# Nanobody variants against a Eubacteriales acetyltransferase

The target was an acetyltransferase (GNAT) family protein from Eubacteriales.

Target sequence: MVAYYLDNRKIVGYYSLLLQEDNQCELNNLSVLPDYRHNNIGTALLNDAFIRAKNMGCVKINIGIVEENKILRKWYEDNGFTHTGIKKYDFFPFTCGYMEKPLQSKF

Starting nanobody, numbered sequentially along the chain: QLQLVESGGGLVQAGGSLRLSCTASGSAFLAGWFRQGPGKEREFVASIESNGGHTYYVDSVKGRFTISRDNAKNTLYLQMNSLKSEDTAVYYCAALELVGGDSRLHWGKGTRVTVSS

The two are predicted to dock like this:
């Protein structure tokens, strides 16, 4: 599942959702073009992702981050994500961080 | 099943340029580019955060290679300029799939780049 944010018929923001086992979703590639970066567009996409994930039956959203990106980590924390771990691959110059957000059941 | 397809490799003279592309068949976190030269281990080349933020490069390609992404097309690019013979390698795209609080690394089949002197 893929979603776009449009401004004057131009795609300026994006995310994708992957349905996983055990009623979980992976949120991927949430991004906003540099010239359009405001908390409102990114937050609007993120809130749309929460709604779509719930409608798909997901009880939890998972994300990966670059652990060293503390601004992005805090932004996700402010939006209800909890940091759950890290993984360092020897071949990457950065650490992978993992975060999750529980979603309320529709019922 | 997630599939990664690289393209844009070929034969080029030293000092020349190539642009590599990697397209994922499904939703995936595209992690970056790697390469494997003759008789060498696979090494990191470049990565870009999924939000289009920070870029990361191995020192030997800084200033010559530029990574970019088009999230709407689920595609990762590597613009390679000022190519040198030591850049000769099979170039691989890599993606991370999150699996229950862990991750699985996925590789493409690779695209060959040969830089002639």
């Amino acid at each position: 599942m893929v979603a776009y944010y449009l401004d004057n018929r131009k795609i300026v923001g994006y995310y994708s959702l992957l349905l996983q086992e055990d009623n979980q979703c992976e949120l991927n590639n949430l991004s906003v073009l540099p010239d359009y970066r405001h908390n409102n567009i990114g937050t609007a996409l993120l809130n749309d992702a929460f709604i779509r994930a719930k409608n798909m039956g997901c009880v939890k959203i998972n994300i990966g981050i670059v652990e060293e990106n503390k601004i992005l980590r805090k932004w996700y924390e402010d939006n209800g994500f909890t940091h759950t771990g890290i993984k360092k691959y020897d071949f990457f110059p950065f650490t992978c961080g993992y975060m999750e957000k529980p979603l309320q059941s529709k019922f | 099943q997630l599939q990664l397809v690289e393209s844009g490799g070929g034969l080029v003279q030293a000092g020349g340029s190539l642009r590599l592309s990697c397209t994922a068949s499904g939703s995936a976190f595209l992690a970056g580019w790697f390469r494997q030269g003759p008789g060498k281990e696979r090494e990191f080349v470049a990565s870009i955060e999924s939000n289009g933020g920070h870029t990361y490069y191995v020192d030997s390609v800084k200033g010559r290679f530029t990574i970019s992404r088009d999230n709407a097309k689920n595609t990762l690019y590597l613009q390679m300029n000022s190519l040198k013979s030591e850049d000769t390698a099979v170039y691989y795209c890599a993606a991370l799939e999150l699996v229950g609080g862990d991750s699985r690394l996925h590789w493409g089949k690779g695209t060959r780049v040969t830089v002639s002197s």

All structures and effects on binding described here came from computation, and none was measured.

## 1. V99L

The change V99L, in the binder's CDR3 loop, left computed binding about the same. Val99 only grazed the target's Gln20, as did leucine, so the extra carbon apparently found little to cover. Although binder Ser50 and Asn51 gained hydrogen bonds elsewhere, the starting design remained the parent sequence.

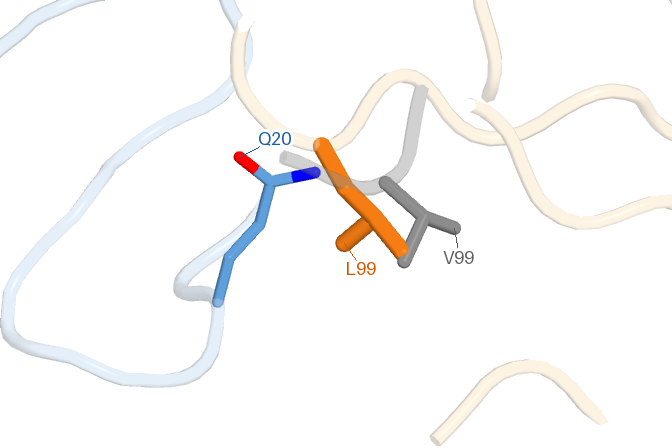
V99L beside target Gln20, with the old side chain gray, the new one orange and the target blue. Dashes in these pictures mark polar contacts in a single prediction; the text goes by what most predictions agree on, which may be fewer bonds.

## 2. E49R

With E49R, in CDR2, computed binding went down. Glu49 had rested against target Val66 and hydrogen-bonded to target Asn69, whereas the arginine variant could not be placed reliably. A longer side chain of opposite charge may have been unable to reproduce that arrangement. Glu49 was retained.

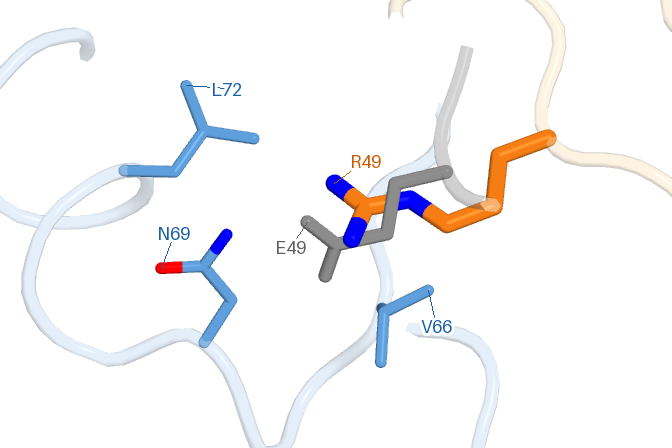
E49R with target Val66, Asn69 and Leu72.

## 3. L98H

The CDR3 change L98H was computed to be roughly neutral and was not kept. Like leucine, histidine lay against target Glu26, Ile63 and Tyr98 while its backbone bonded to target Gln20 and Glu26. It also reached target Gly64, but binder Glu97 now approached target Glu21, and repulsion between these acids may have offset any benefit.

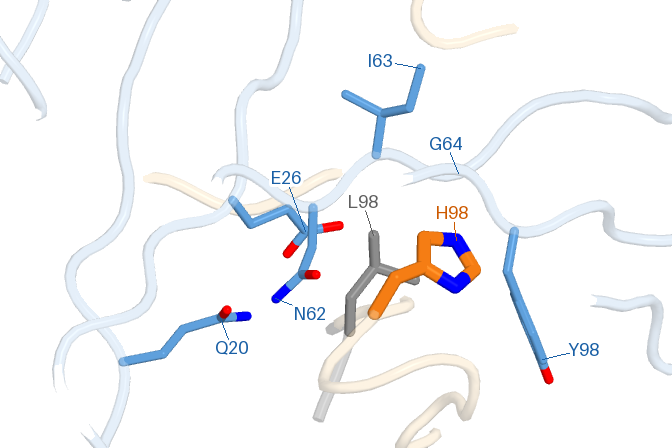
L98H among target Gln20, Glu26, Ile63, Gly64 and Tyr98.

## 4. Y56Q

A predicted gain followed Y56Q, at the end of CDR2, and this design became the parent sequence. The tyrosine ring had covered target Val66, Pro93 and Phe94, while glutamine merely brushed the last two. These local contacts did not explain the gain.

Adjustments elsewhere may have contributed. Binder Leu98 met target Asn62, binder Trp107 met target Phe91, and the backbone of binder Gly100 bonded to target Glu26, although Leu98 lost its own backbone hydrogen bonds.

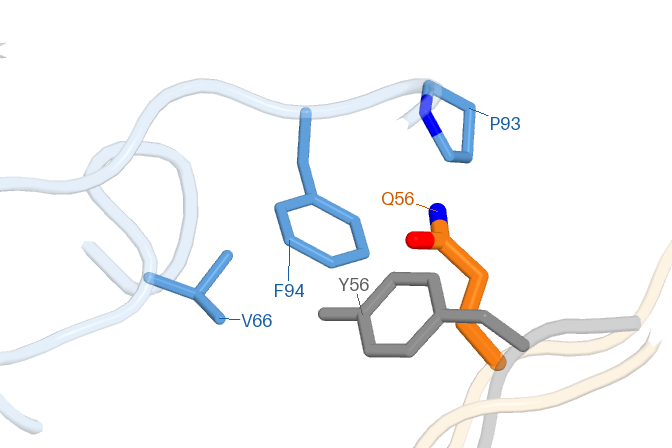
Y56Q beside target Val66, Pro93 and Phe94.

## 5. E49P

Placing proline in CDR2, E49P, was computed to be unfavorable, and the parent sequence stood. Pro49 kept contact with target Val66 and reached target Phe94, but its ring could not supply glutamate's hydrogen bond to target Asn69. The binder also shifted, trading contacts elsewhere. As with arginine, the loss suggested that glutamate's polar contact mattered, though proline's constrained backbone could also have played a part.

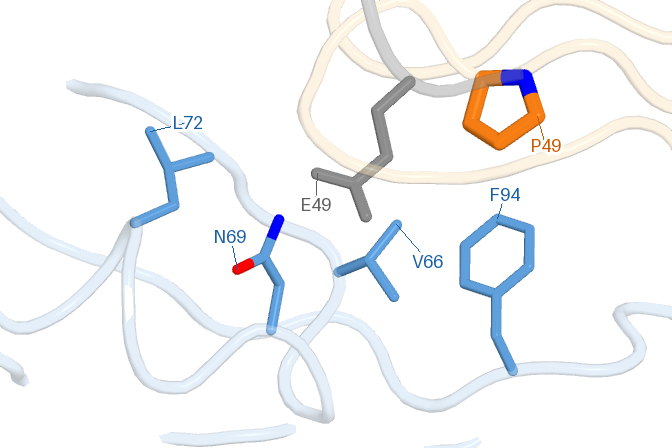
E49P with target Val66, Asn69, Leu72 and Phe94.

## 6. L105A

Computed binding went up with L105A, late in CDR3, and the change was carried forward. Leucine had leaned on target Phe92, whereas alanine only skimmed target Tyr89 and Phe91. Meanwhile, binder Glu49 gained a hydrogen bond to the backbone of target Val66, and binder Gln56 settled against target Phe94. The smaller side chain may have allowed a better overall fit in this background.

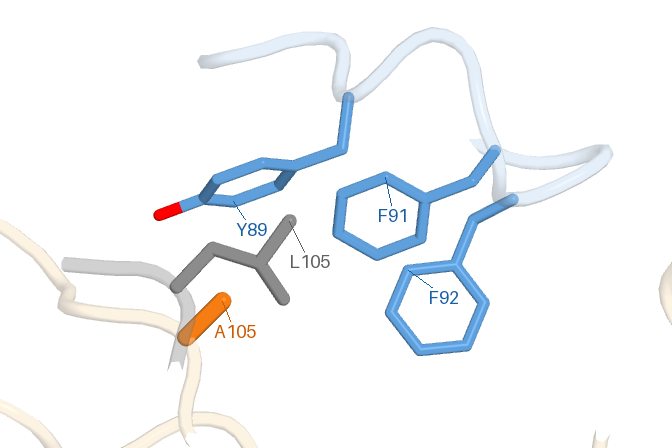
L105A beside target Tyr89, Phe91 and Phe92.

## 7. E49R/H54R

The paired CDR2 changes E49R/H54R brought a large predicted loss and were rejected. Glu49 had hydrogen-bonded to target Asn69 and the backbone of target Val66, with His54 also resting against Asn69. No dependable pose emerged for the variant. Two long, positive side chains may have crowded this site or repelled each other. E49R had already been unfavorable alone, but the share due to H54R was not isolated.

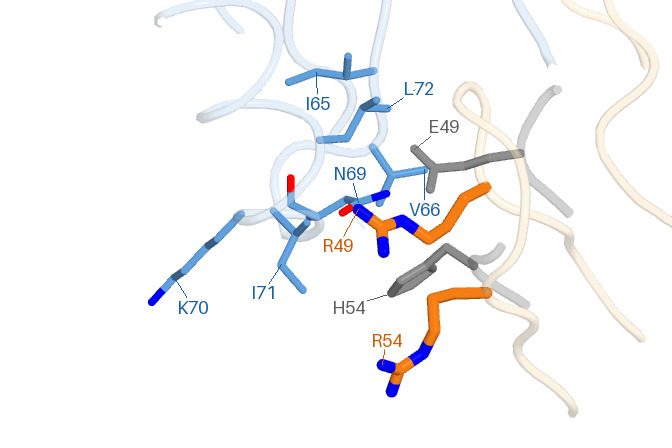
E49R/H54R laid onto the earlier design's pose, near target Val66, Asn69, Lys70 and Leu72.

## 8. S50Q/H54E

Computed binding went down with S50Q/H54E, also in CDR2, so neither change was kept. Gln50 lay against target Asn29 as serine had, but Glu54 gave up histidine's contact with target Asn69 and found no stable partner. In the binder's CDR1, Phe29 parted from target Gly64 and Cys96, and Leu30 from target Phe92. Either change could have unsettled that neighboring loop, whose new contacts apparently did not compensate.

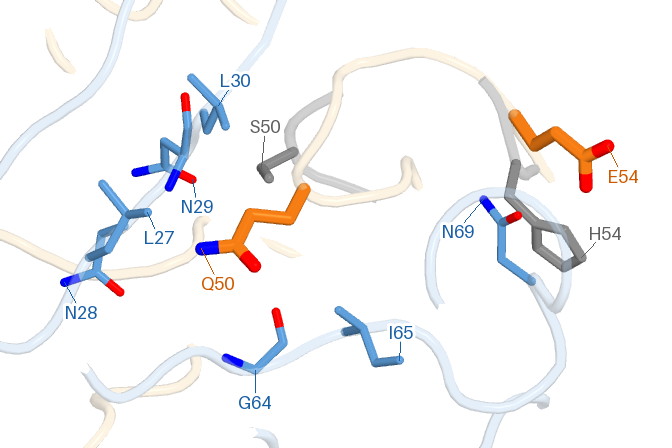
S50Q/H54E with target Asn28, Asn29, Gly64 and Asn69.

## 9. L30D

The CDR1 change L30D was computed to be strongly unfavorable and was discarded. Binder Leu30 had nestled against the rings of target Phe92 and Phe94, and with aspartate the binding geometry became uncertain. The likely cause was the cost of stripping water from a carboxylate and placing it in a nonpolar site with no countercharge.

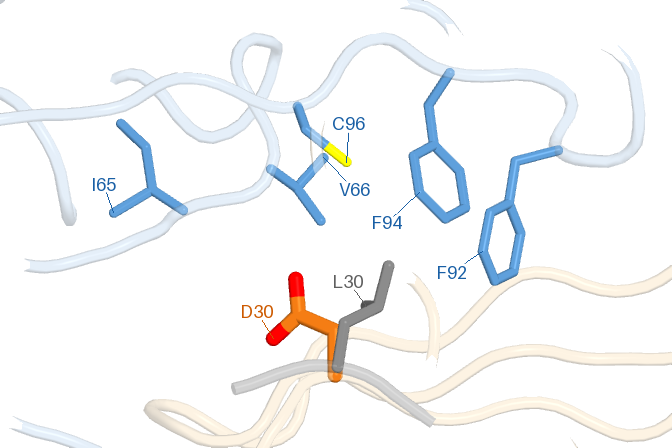
L30D laid onto the earlier design's pose, near target Val66, Phe92, Phe94 and Cys96.

## 10. Q56Y/L96V

Restoring tyrosine at the end of CDR2 while shortening a CDR3 side chain, Q56Y/L96V, gave a predicted gain and a new parent sequence. Tyr56 touched target Val66 as well as Phe94, which glutamine had already reached. Val96 preserved leucine's contacts with target Tyr89 and Phe92 using less bulk.

New hydrogen bonds linked binder Ser50 to target Asn28, and binder Asp102 and the Ser103 backbone to target Tyr98. Although glutamine had earlier outperformed tyrosine, the background now differed, so neither change could be credited alone.

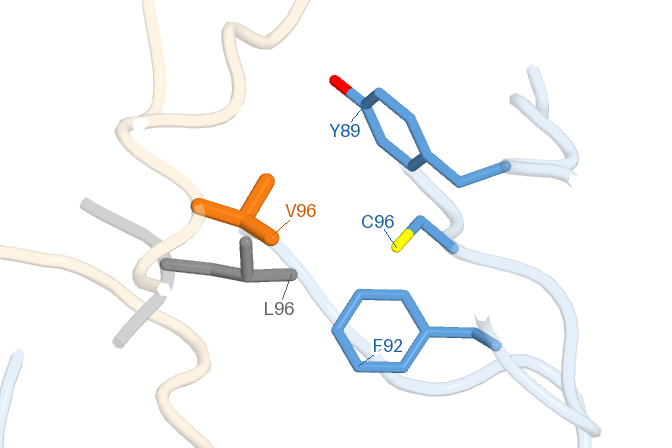
L96V among target Tyr89, Phe92 and Cys96.

## 11. S103V

With S103V, in CDR3, computed binding went down sharply. The serine hydroxyl had hydrogen-bonded to target Tyr89 and Tyr98, and its backbone to both tyrosines and target Lys87. Valine touched all three residues but made none of these bonds, and its binder neighbors Asp102 and Arg104 lost hydrogen bonds too. A small polar side chain appeared to organize this whole segment, and Ser103 stayed.

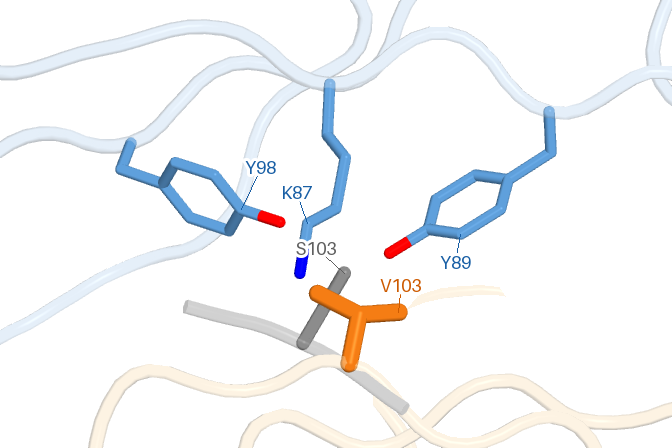
S103V with target Lys87, Tyr89 and Tyr98.

## 12. G52L/R104K

The combination G52L/R104K, spanning CDR2 and CDR3, was computed to be favorable and became the parent sequence. Leu52 preserved glycine's backbone-to-backbone hydrogen bond with target Leu30. It added packing against that leucine and against Leu72 and Trp75 on a target helix. Lys104 simply maintained arginine's backbone bond to target Tyr89. Covering the hydrophobic patch was a plausible source of the gain, though the changes were not tested separately.

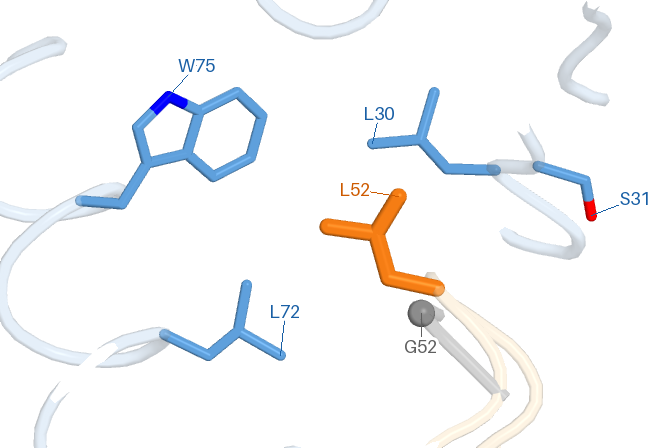
G52L beside target Leu30, Ser31, Leu72 and Trp75.

## 13. L98N

A predicted loss accompanied L98N in CDR3, and leucine was retained. Asparagine still touched target Glu26 and Tyr98, but exchanged packing against target Asn62 and Ile63 for a hydrogen bond to the Ile63 backbone. Binder Asp102 also lost its links to target Lys87 and Tyr98. Since histidine had been tolerated here, reduced surface coverage seemed a better explanation than polarity alone.

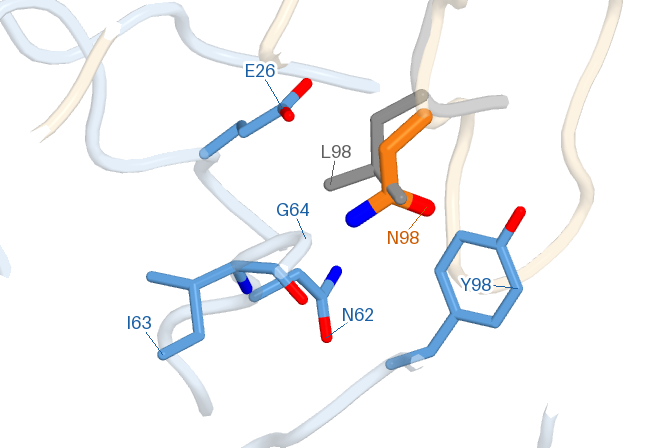
L98N among target Glu26, Asn62, Ile63 and Tyr98.

## 14. D102S/A105L

The CDR3 pair D102S/A105L made little difference to computed binding and was not adopted. Ser102 lacked aspartate's salt bridge to target Lys87 and hydrogen bond to target Tyr98. Leu105 lay against target Tyr89 and Phe92, where alanine had by then met Tyr89 and Phe91. New contacts, including a hydrogen bond from binder Asn51 to target Tyr76, may have balanced the losses. Neither Asp102 nor Ala105 appeared indispensable.

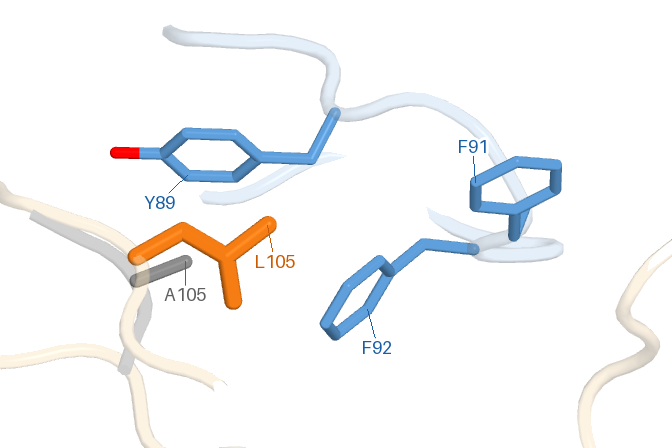
A105L beside target Tyr89, Phe91 and Phe92.

## 15. S50T

Computed binding held about level with S50T in CDR2, leaving the parent sequence unchanged. Threonine reproduced serine's hydrogen bond to target Asn28, which suggested that the site had room for an extra methyl group beside the hydroxyl. Elsewhere, binder Asn71 switched hydrogen-bond partners and binder Leu52 lost contact with target Leu72.

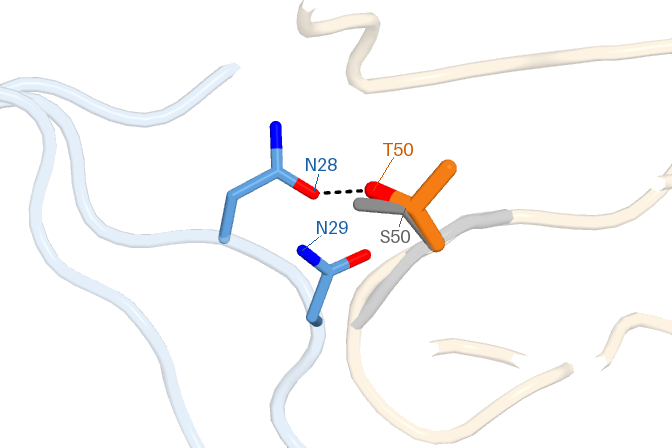
S50T with target Asn28 and Asn29.

## 16. N51W/D102S

The changes N51W/D102S, in CDR2 and CDR3, produced a large predicted loss and were dropped. The Asn51 amide had hydrogen-bonded to the target backbone at Leu27, Asn29 and Leu30. Tryptophan lay against target Leu30 and Leu72 but replaced none of those bonds, while Ser102 again gave up the salt bridge to target Lys87. Because D102S had been tolerated alongside A105L, the missing amide network was the likelier cause, although N51W was never tested alone.

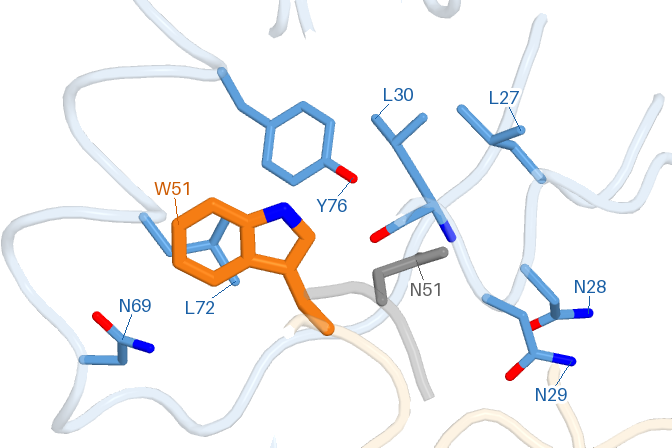
N51W among target Leu27, Asn28, Asn29, Leu30 and Leu72.

## 17. F29Y/D102L

Combining CDR1 and CDR3 changes in F29Y/D102L was computed to be unfavorable, and the parent sequence was kept. Tyr29 held phenylalanine's contacts with target Gly64 and Cys96 but lost Ile65. Leu102 found no lasting contact in place of aspartate's bonds to target Lys87 and Tyr98, and binder Ser103 and Lys104 lost backbone hydrogen bonds. The added hydroxyl, a loosened CDR3 or both could have been responsible.

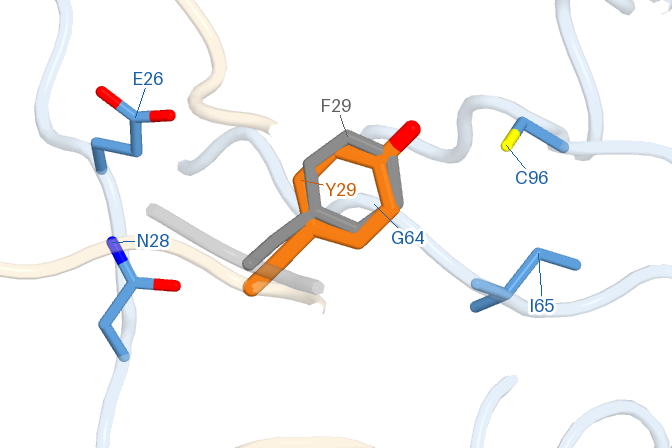
F29Y with target Glu26, Asn28, Gly64, Ile65 and Cys96.

## What the target wants from a binder

The best sequence overall was design 12, with far better predicted binding than the start and a confidently modelled interface. It carried G52L/L96V/R104K/L105A, position 56 having returned to tyrosine.

Final sequence: QLQLVESGGGLVQAGGSLRLSCTASGSAFLAGWFRQGPGKEREFVASIESNLGHTYYVDSVKGRFTISRDNAKNTLYLQMNSLKSEDTAVYYCAAVELVGGDSKAHWGKGTRVTVSS

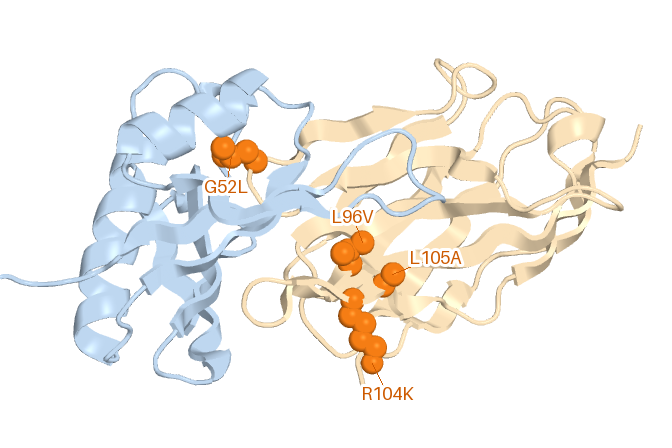
The final complex, with the target pale blue, the binder pale orange and side chains that differ from the start as orange spheres.

The predictions favored nonpolar cover for the target loop running from Tyr89 to Phe94, supplied by binder Leu30, Phe34, Phe44, Tyr56, Val96, Ala105 and Trp107. More bulk was not always better, since glutamine also served at position 56 and alanine sufficed at 105. Binder Phe29 and a leucine or histidine at 98 suited the target's strands, while binder Leu52 covered the patch formed by target Leu30, Leu72 and Trp75.

They also favored closely fitted polar side chains on the binder: Glu49 for target Asn69 and the Val66 backbone, serine or threonine at 50 for target Asn28, Asn51 for the target backbone around Asn29, and Ser103 for target Tyr89 and Tyr98. The salt bridge from binder Asp102 to target Lys87 appeared more negotiable.

The predictions argued against aspartate at binder position 30, arginine or proline at 49, asparagine at 98 and valine at 103, and less directly against tryptophan at 51. Overall, they favored adding hydrophobic contact where the hydrogen-bond networks of CDR2 and CDR3 stayed intact.